A phenylalanine just inside the N terminus was the landmark of this site on a bacterial DUF2442 domain-containing protein. Its aromatic ring belonged to a surface made mostly of loops and dotted with acidic side chains. The binder was a nanobody (VHH), and each variant was compared with the best design so far. All structures and binding effects described here came from structure-based prediction, and none was measured.

Target sequence: MHFVKDVKYEHAYQLAITFEDNQTKLIDLNGHLEKGIFKLLKKISYFKTVRLDKDLDTIVWDNGADISPDFLYEIGNDLADKG

Starting nanobody: QVQLVESGGALVQPGGSLRLSCAASGFTFGILKMRWYRQAPGKEREWVAAIQGWDGSTTYEDSVKGRFTISRDDARNTVYLQMNSLKPEDTAVYYCAASYRPPGYDPMGSGLRLHWGQGTQVTVSS

Co-folded model of the target and the binder:
């Protein structure tokens, strides 16, 4: 499981996520928020309230939505390192 | 039925050592992370240490680094917390907790659950 250790909101539905293997990826959740509990996240002001749950080691929202770390890892694109 | 049973809590003098055990049962292969927490009288429960199920990597809360070591015995489904150089402020009920993932969930949702043990009392006093 590619557990998450940090999350940062970027813009729109995009998050910068750092995994426990120290990779940081840009995750775009646009188009993935169409079902069930995830529909509320389409409201940008609510989407921005994402946080790291230090007990589950993944991202969560107050409505109970959480996302699989492996799902985030699969859809993510690497961010450029310094240099 | 998943269960976590802590043991090894005792009264110990400052500077002493103690090893706690957390025996897991009823989990299929899929305990993703094991953790130790503690709760001192009148304080909120705090995280102490964690060990990854996948690669065995460990992390520690700053006040216990260098004194406490978390480890696993996969054959026995048991996690240990070796506590050295114990101090009165380490007095607490110690809990283990397991992150695991039941089958049959949406691939996008995490499906993660956290199960808690009953706790074991550690008292550090002269």
């Amino acid at each position: 499981m590619h557990f998450v250790k940090d999350v940062k909101y970027e813009h729109a539905y995009q998050l910068a996520i750092t995994f426990e293997d120290n990779q940081t990826k840009l995750i775009d959740l646009n188009g993935h928020l169409e079902k069930g509990i995830f529909k509320l996240l389409k409201k940008i002001s609510y989407f921005k309230t994402v946080r790291l749950d230090k007990d589950l080691d993944t991202i969560v929202w107050d409505n109970g939505a959480d996302i699989s770390p492996d799902f985030l890892y699969e859809i993510g694109n690497d961010l450029a390192d310094k240099g | 039925q998943v269960q976590l049973v802590e043991s090894g809590g005792a009264l110990v003098q400052p500077g002493g050592s103690l090893r706690l055990s957390c025996a897991a049962s009823g989990f299929t292969f899929g305990i993703l992370k094991m953790r130790w927490y503690r709760q001192a009288p009148g304080k909120e429960r705090e995280w102490v240490a964690a060990i990854q199920g996948w690669d065995g990597s460990t992390t520690y809360e700053d006040s216990v680094k260098g004194r406490f070591t978390i480890s696993r015995d996969d054959a026995r489904n048991t996690v240990y917390l070796q506590m050295n150089s114990l101090k009165p402020e380490d007095t607490a009920v110690y809990y283990c907790a397991a992150s695991y993932r039941p089958p049959g969930y949406d691939p996008m949702g995490s499906g993660l659950r956290l199960h808690w043990g009953q706790g074991t009392q550690v008292t550090v006093s002269s």

Numbering ran sequentially along each chain and did not follow an antibody scheme. In the starting model, binder L32, K33 and L112 lay against the phenylalanine, target F3. Binder K33, R35, Y37 and Q52 made polar contacts with the acidic group of target E20, D55 and D57. In CDR3, M108 rested among target H32, F38, I67 and F71, while S110 hydrogen-bonded to target D66.

Trial 1 introduced R101->H, and the binder was predicted to bind the target less readily. This CDR3 arginine had rested against target M1, whereas the histidine variant could not be placed with confidence. Histidine is shorter and mostly uncharged, so lost reach or lost charge near an acidic surface may have been responsible. Arginine stayed.

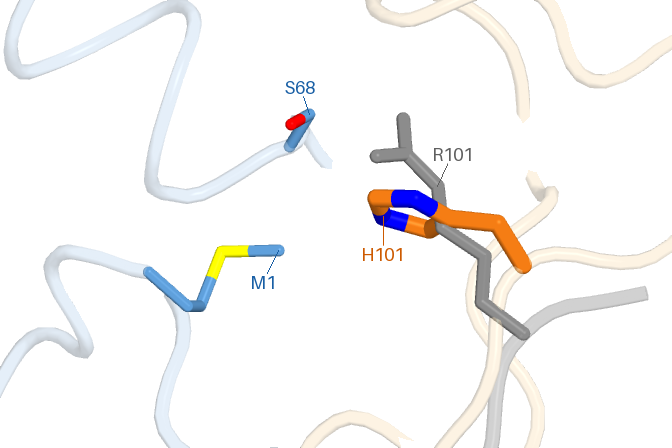
R101->H beside target M1 and S68, with the old side chain in gray, the new one in orange and target residues in blue. Here and below, any dashes link polar atoms that lie close in one sampled model; the text goes by what most predictions agree on, which may be fewer bonds.

In trial 2, R35->H seemed to diminish the predicted affinity. The CDR1 arginine had formed a salt bridge with target D57 and a hydrogen bond to the backbone of target D55. No reliable pose emerged for the variant, but histidine would probably struggle to span those two partners or to pair as well with a carboxylate. R35 was kept.

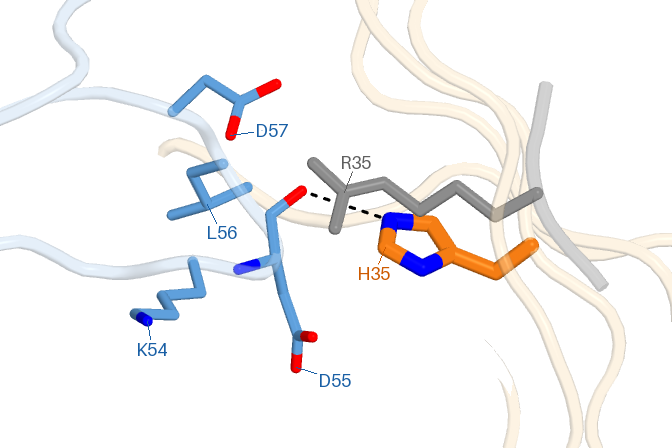
R35->H with target K54, D55, L56 and D57.

Trial 3 was the Q52->R variant, and the computed verdict was an improved binder. Glutamine at this CDR2 position had hydrogen-bonded to target E20, and arginine turned that contact into a salt bridge. Nearby, binder W54 came to lie against target M1 and F3. Giving the glutamate a charged partner was the likely benefit, perhaps helped by the added packing. R52 was carried forward.

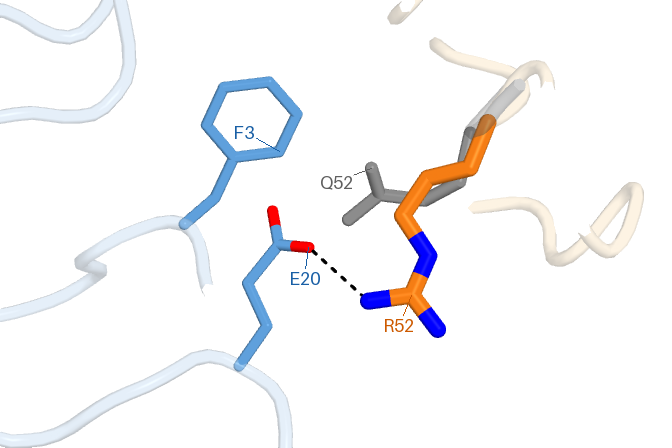
Q52->R with target F3 and E20.

With S99->L in trial 4, the binder was expected to bind more readily. The small CDR3 serine had only grazed target F3, while leucine packed against both F3 and L56 of the target. Covering these two hydrophobic side chains apparently outweighed the packing lost elsewhere, between binder Y37 and target D55 and between binder S110 and target D66. L99 joined R52 in the best design so far.

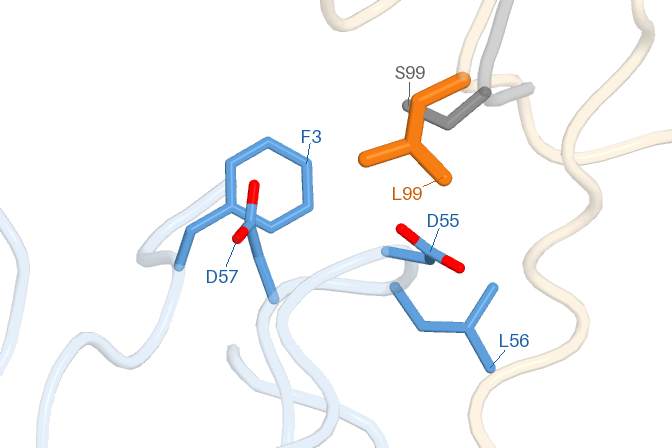
S99->L among target F3, D55, L56 and D57.

S110->Y, in trial 5, appeared to diminish the modelled affinity sharply. Serine had held target D66 through both its backbone and its hydroxyl, and the tyrosine variant had no trustworthy pose. Tyrosine also carries a hydroxyl, but at the far end of a large ring, which probably could not fit where this part of CDR3 ran close to the target. Serine remained.

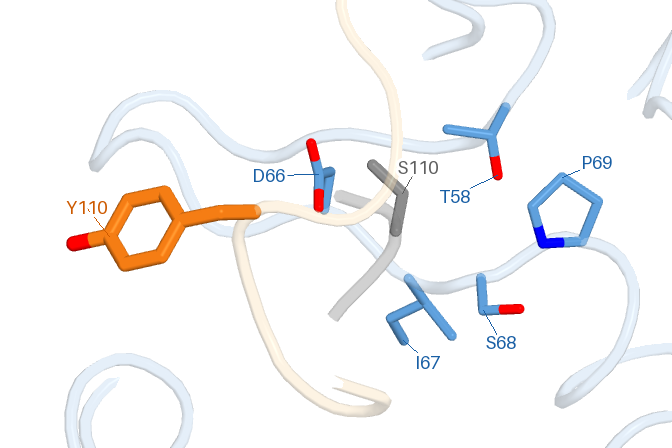
S110->Y laid onto the earlier design's pose, near target T58, D66, I67, S68 and P69.

Trial 6 tested R101->G, and the prediction was a greatly impaired binder. In the best design so far the arginine only brushed target M1, and the glycine variant could not be positioned reliably. So slight a contact did not explain so large a loss. As with histidine, removal of positive charge may have mattered, and glycine may also have loosened CDR3. The substitution was dropped.

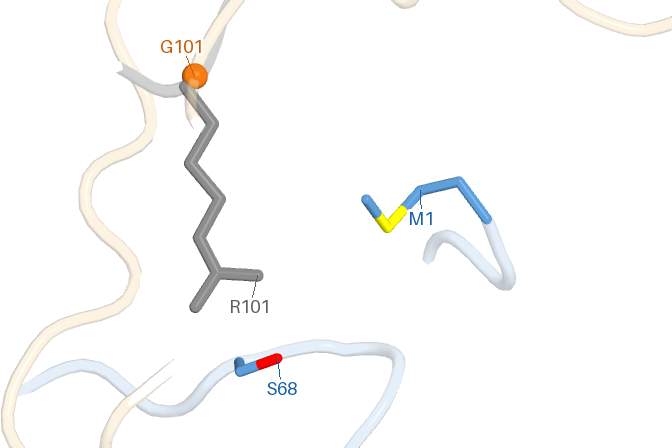
R101->G near target M1 and S68.

After S110->F in trial 7, the binder was predicted to bind far less readily. Phenylalanine has no group to replace the serine hydroxyl's hydrogen bond to target D66, and the arrangement of the complex became uncertain. Together with the tyrosine result, this suggested that an aromatic ring was too bulky here, with or without a hydroxyl. S110 was retained.

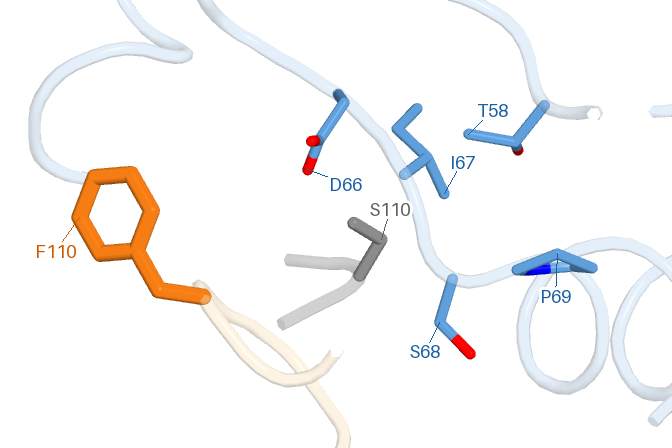
S110->F superimposed on the earlier design's pose, with target T58, D66, I67, S68 and P69.

In trial 8, L32->Y seemed to lower the computed affinity a great deal. The CDR1 leucine had packed against target F3. Tyrosine reached target M1 as well as F3, but binder W54 lost its own contact with F3. The larger ring may have disturbed the fit of the side chains around the phenylalanine, so that touching an extra residue brought no net benefit. Leucine stayed.

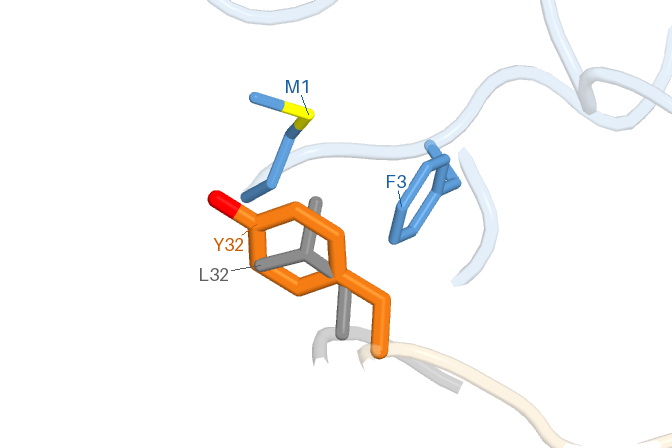
L32->Y against target M1 and F3.

Trial 9 combined L99->S, R101->Y and M108->L, and the modelled verdict was a much impaired binder. The substitutions removed the leucine covering target F3 and L56, the arginine at the edge of target M1, and the methionine lying among target H32, F38, I67 and F71. No dependable pose showed what replaced those contacts. Undoing the gain of trial 4 probably contributed, but the three effects could not be separated, and none of the changes was kept.

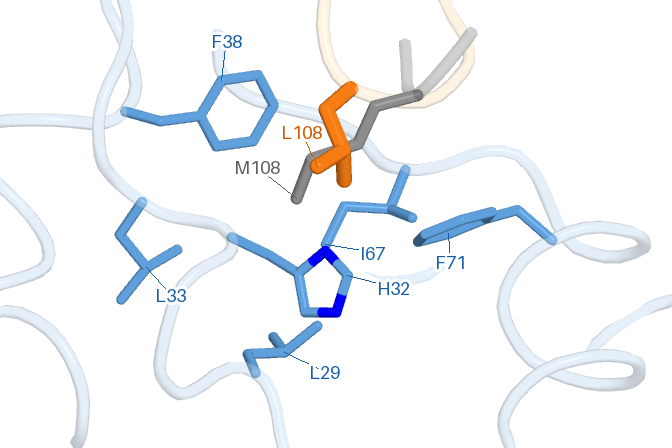
M108->L among target L29, H32, L33, F38, I67 and F71.

Carrying L32->I, S110->K and L114->N in trial 10, the binder was expected to bind far less readily. Isoleucine packed against target M1 and F3, but lysine found no stable partner in place of serine's bonds to target D66. Asparagine only skimmed target D55 and L56, where leucine had packed against D55.

The contacts of CDR3 also shifted. Target S68 bonded to binder Y105 and P107 instead of M108, and binder L112 came off target F3 and L56. In CDR1, R35 gained a bond to the backbone of target K54. Losing the hold on D66 could have let CDR3 slip, although no single substitution could be blamed. All three were set aside.

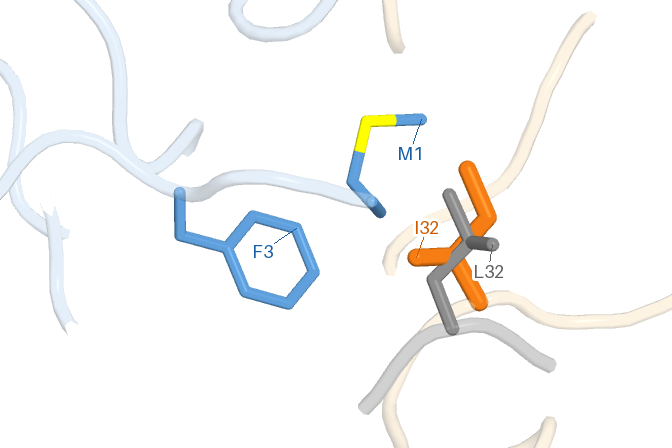
L32->I with target M1 and F3.

In trial 11, K33->N, L99->M and L114->I together seemed to diminish the predicted affinity greatly. Binder K33 had done two jobs, lying against target F3 while forming salt bridges with target E20 and D57. Binder L99 had covered target F3 and L56, and L114 had rested on target D55. The variant gave no convincing pose. A short, neutral asparagine cannot make those salt bridges, which made it a plausible cause, though it was never tested alone. The best design so far was unchanged.

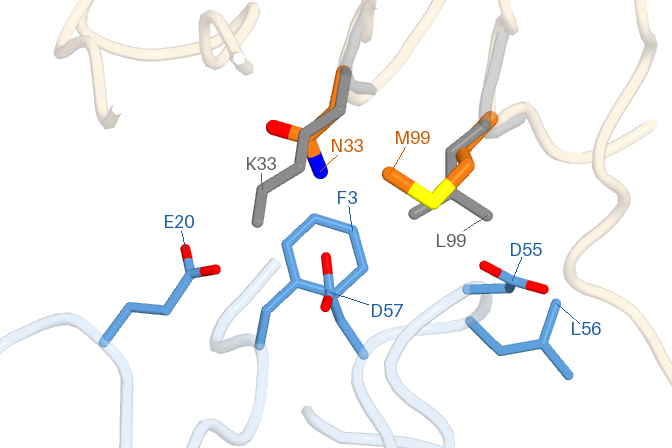
K33->N and L99->M laid onto the earlier design's pose, with target F3, E20, D55, L56 and D57.

Trial 12 was the L114->V variant, predicted to be an improved binder. Both leucine and valine at this CDR3 position packed against target D55, so the contacts did not account for the gain. The smaller, beta-branched side chain may have suited the local backbone or sat more comfortably beside the aspartate. V114 was carried forward with R52 and L99.

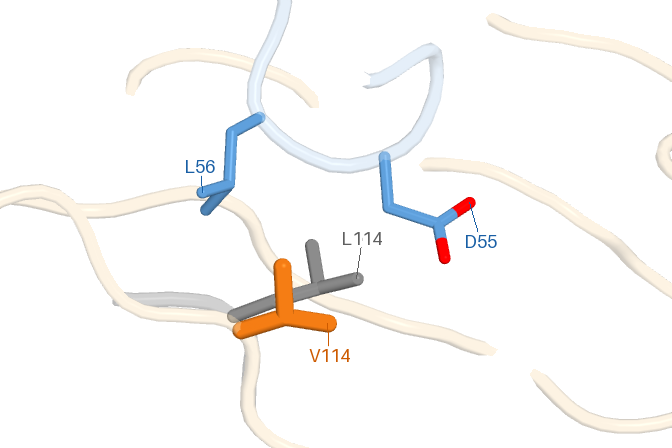
L114->V beside target D55 and L56.

Trial 13 introduced L32->I alone, and the binder was computed to bind less readily. Isoleucine packed against target F3 as leucine had, and binder L112 gained contact with target M1, so no missing interaction explained the decline. Taken with the tyrosine result, it suggested that position 32 was sensitive to side-chain shape and that hydrophobicity was not enough. L32 was kept.

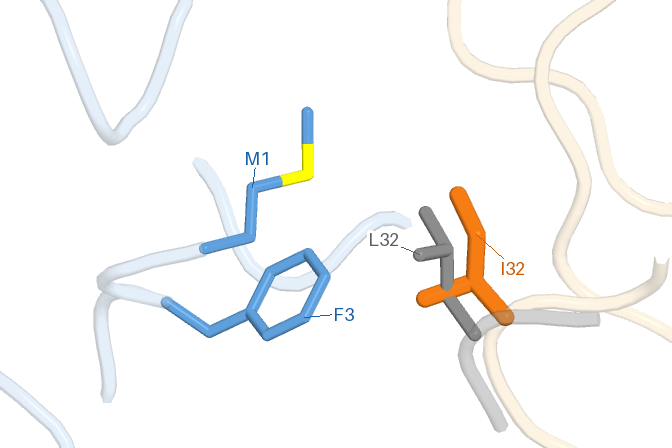
L32->I next to target M1 and F3.

G53->R, L99->T and R113->K, made together in trial 14, appeared to reduce the modelled affinity severely. Binder G53 in CDR2 had made no lasting contact, R113 in CDR3 had only grazed target L56, and L99 had packed against target F3 and L56. The variant's position on the target was uncertain. Threonine probably covered that hydrophobic pair poorly, and replacing a glycine might have strained CDR2, but the trial isolated neither effect. None of the three was adopted.

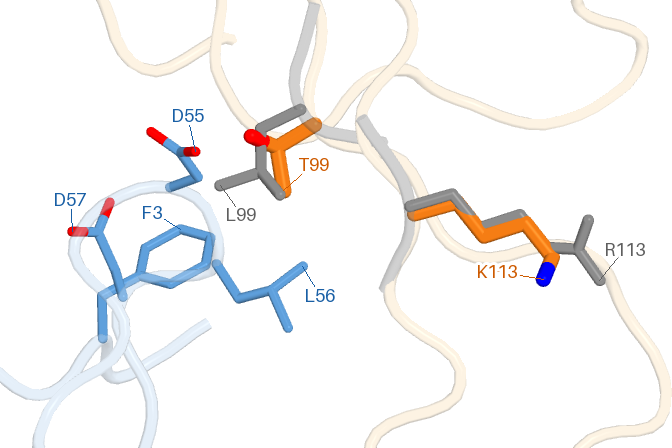
L99->T and R113->K with target F3, D55, L56 and D57.

Trial 15 combined L32->M, R101->V and L112->M, and the computed verdict was a greatly impaired binder. Both leucines had packed against target F3, with L112 also reaching target P69, while the arginine had lightly touched target M1 and S68. No secure pose was found for the variant. Other substitutions at positions 32 and 101 had already fared poorly alone, so the result said little about methionine at 112. All three original residues remained.

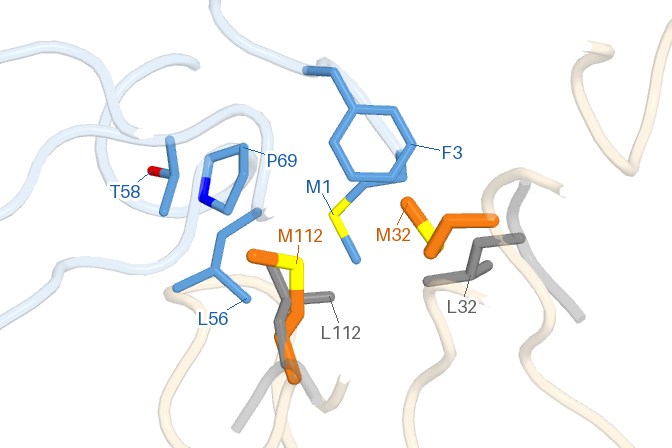
L112->M and L32->M placed on the earlier design's pose, near target M1, F3, L56, T58 and P69.

With R113->M in trial 16, the binder was predicted to bind much less readily. Arginine and methionine each made only glancing contact with target L56, which left the loss unexplained by contacts. One possibility was that the positive charge helped at a distance, since target L56 lay between the acidic D55 and D57. Another was that arginine supported the shape of CDR3. R113 stayed.

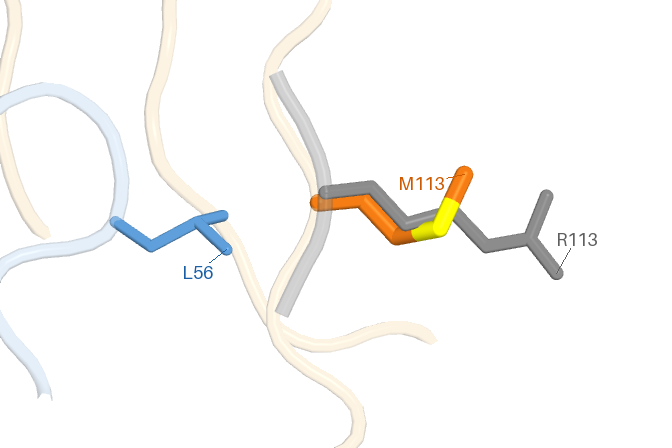
R113->M beside target L56.

In trial 17, S110->Y, now in the design carrying V114, seemed to diminish the expected affinity steeply. Serine had still been bonded to target D66 through backbone and side chain, and the tyrosine variant again could not be placed reliably. The change at position 114 had evidently made no room for a ring here, and serine was kept.

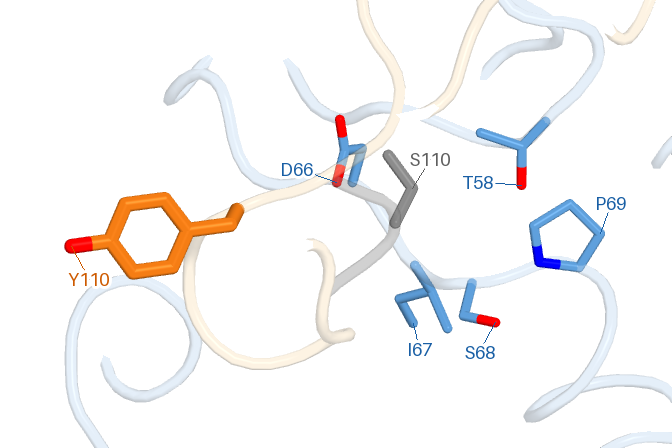
S110->Y overlaid on the earlier design's pose, with target T58, D66, I67, S68 and P69.

Trial 18 combined M108->R, G109->R and L112->R, and the modelled verdict was an improved binder. Binder R108 kept the backbone hydrogen bond with target S68 and the packing against F71, but gave up methionine's contacts with target H32, F38 and I67. Glycine 109 had hardly touched the target. Its replacement lay against target F38, formed a salt bridge with D66 and hydrogen-bonded to the backbone of G64 and D66.

Binder R112 preserved leucine's packing against target F3 and P69, added L56, and bonded to the backbone of target H2, L56 and D57. Elsewhere, binder L32 gained packing against target M1 and binder S110 against target D66, while binder W54 left target F3. Arginine plausibly suited this surface because its long stem can cover hydrophobic groups while its tip donates hydrogen bonds to carbonyls and carboxylates. The gain belonged to the set, and all three were carried forward.

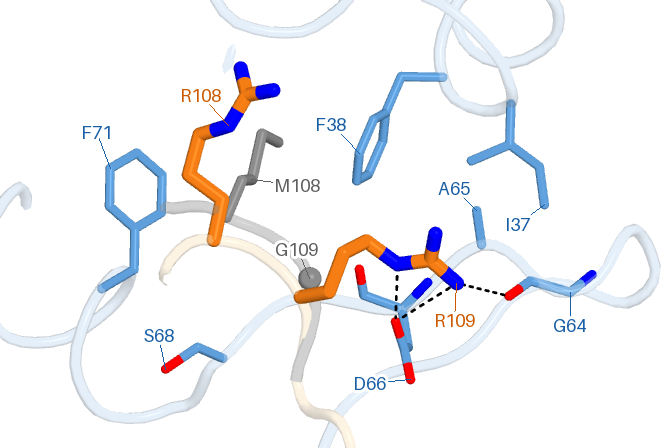
M108->R and G109->R with target I37, F38, G64, A65, D66, S68 and F71.

Trial 19 introduced R112->L, and the binder was predicted to bind far less readily. Leucine still packed against target F3, L56 and P69, and binder W54 returned to F3, but the hydrogen bonds to the backbone of target H2, L56 and D57 disappeared. With the packing preserved, those bonds and perhaps the charge were the likely source of arginine's advantage. This isolated the value of R112 in that design while leaving the separate worth of R108 and R109 unknown. R112 was retained.

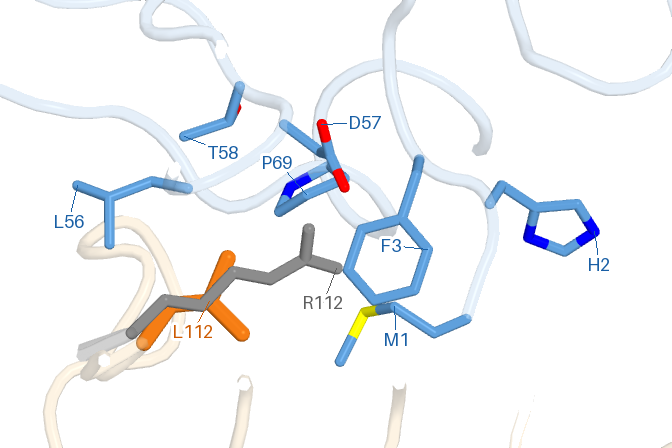
R112->L among target M1, H2, F3, L56, D57, T58 and P69.

The best design overall was that of trial 18, which differed from the start by Q52->R, S99->L, M108->R, G109->R, L112->R and L114->V. It ranked far above the starting nanobody in the predictions, and its interface was modelled with moderate confidence.

Final nanobody: QVQLVESGGALVQPGGSLRLSCAASGFTFGILKMRWYRQAPGKEREWVAAIRGWDGSTTYEDSVKGRFTISRDDARNTVYLQMNSLKPEDTAVYYCAALYRPPGYDPRRSGRRVHWGQGTQVTVSS

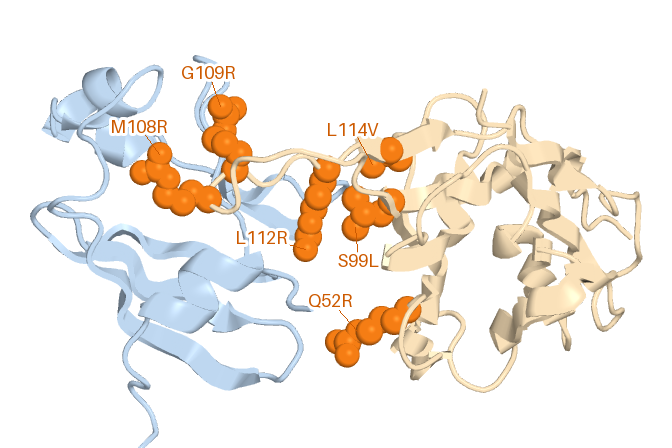
The whole final complex, with the target in pale blue, the binder in pale orange and the side chains that differ from the start as orange spheres.

Overall, the predictions favored a binder that enclosed target F3 with well-fitted side chains and met the surrounding acids with positive charge. For packing, they preferred leucine at binder position 32 against F3, leucine at 99 across target F3 and L56, and valine over leucine at 114 beside target D55. The acidic group of target E20, D55 and D57 was served by binder K33, R35, Y37 and R52, with single substitutions supporting the two arginines. In CDR3, the predictions favored a small serine at 110, bonded to target D66, and an arginine at 112 that could both pack and bond to the target's backbone. Arginines at 108 and 109, against target F71 and F38, were favored only as part of a set.

The changes to avoid, by the same predictions, were aromatic rings at binder position 110, tyrosine or isoleucine at 32, histidine at 35 and a return to leucine at 112. They also weighed against trading binder R101 or R113 for neutral residues, even though neither arginine made much contact with the target.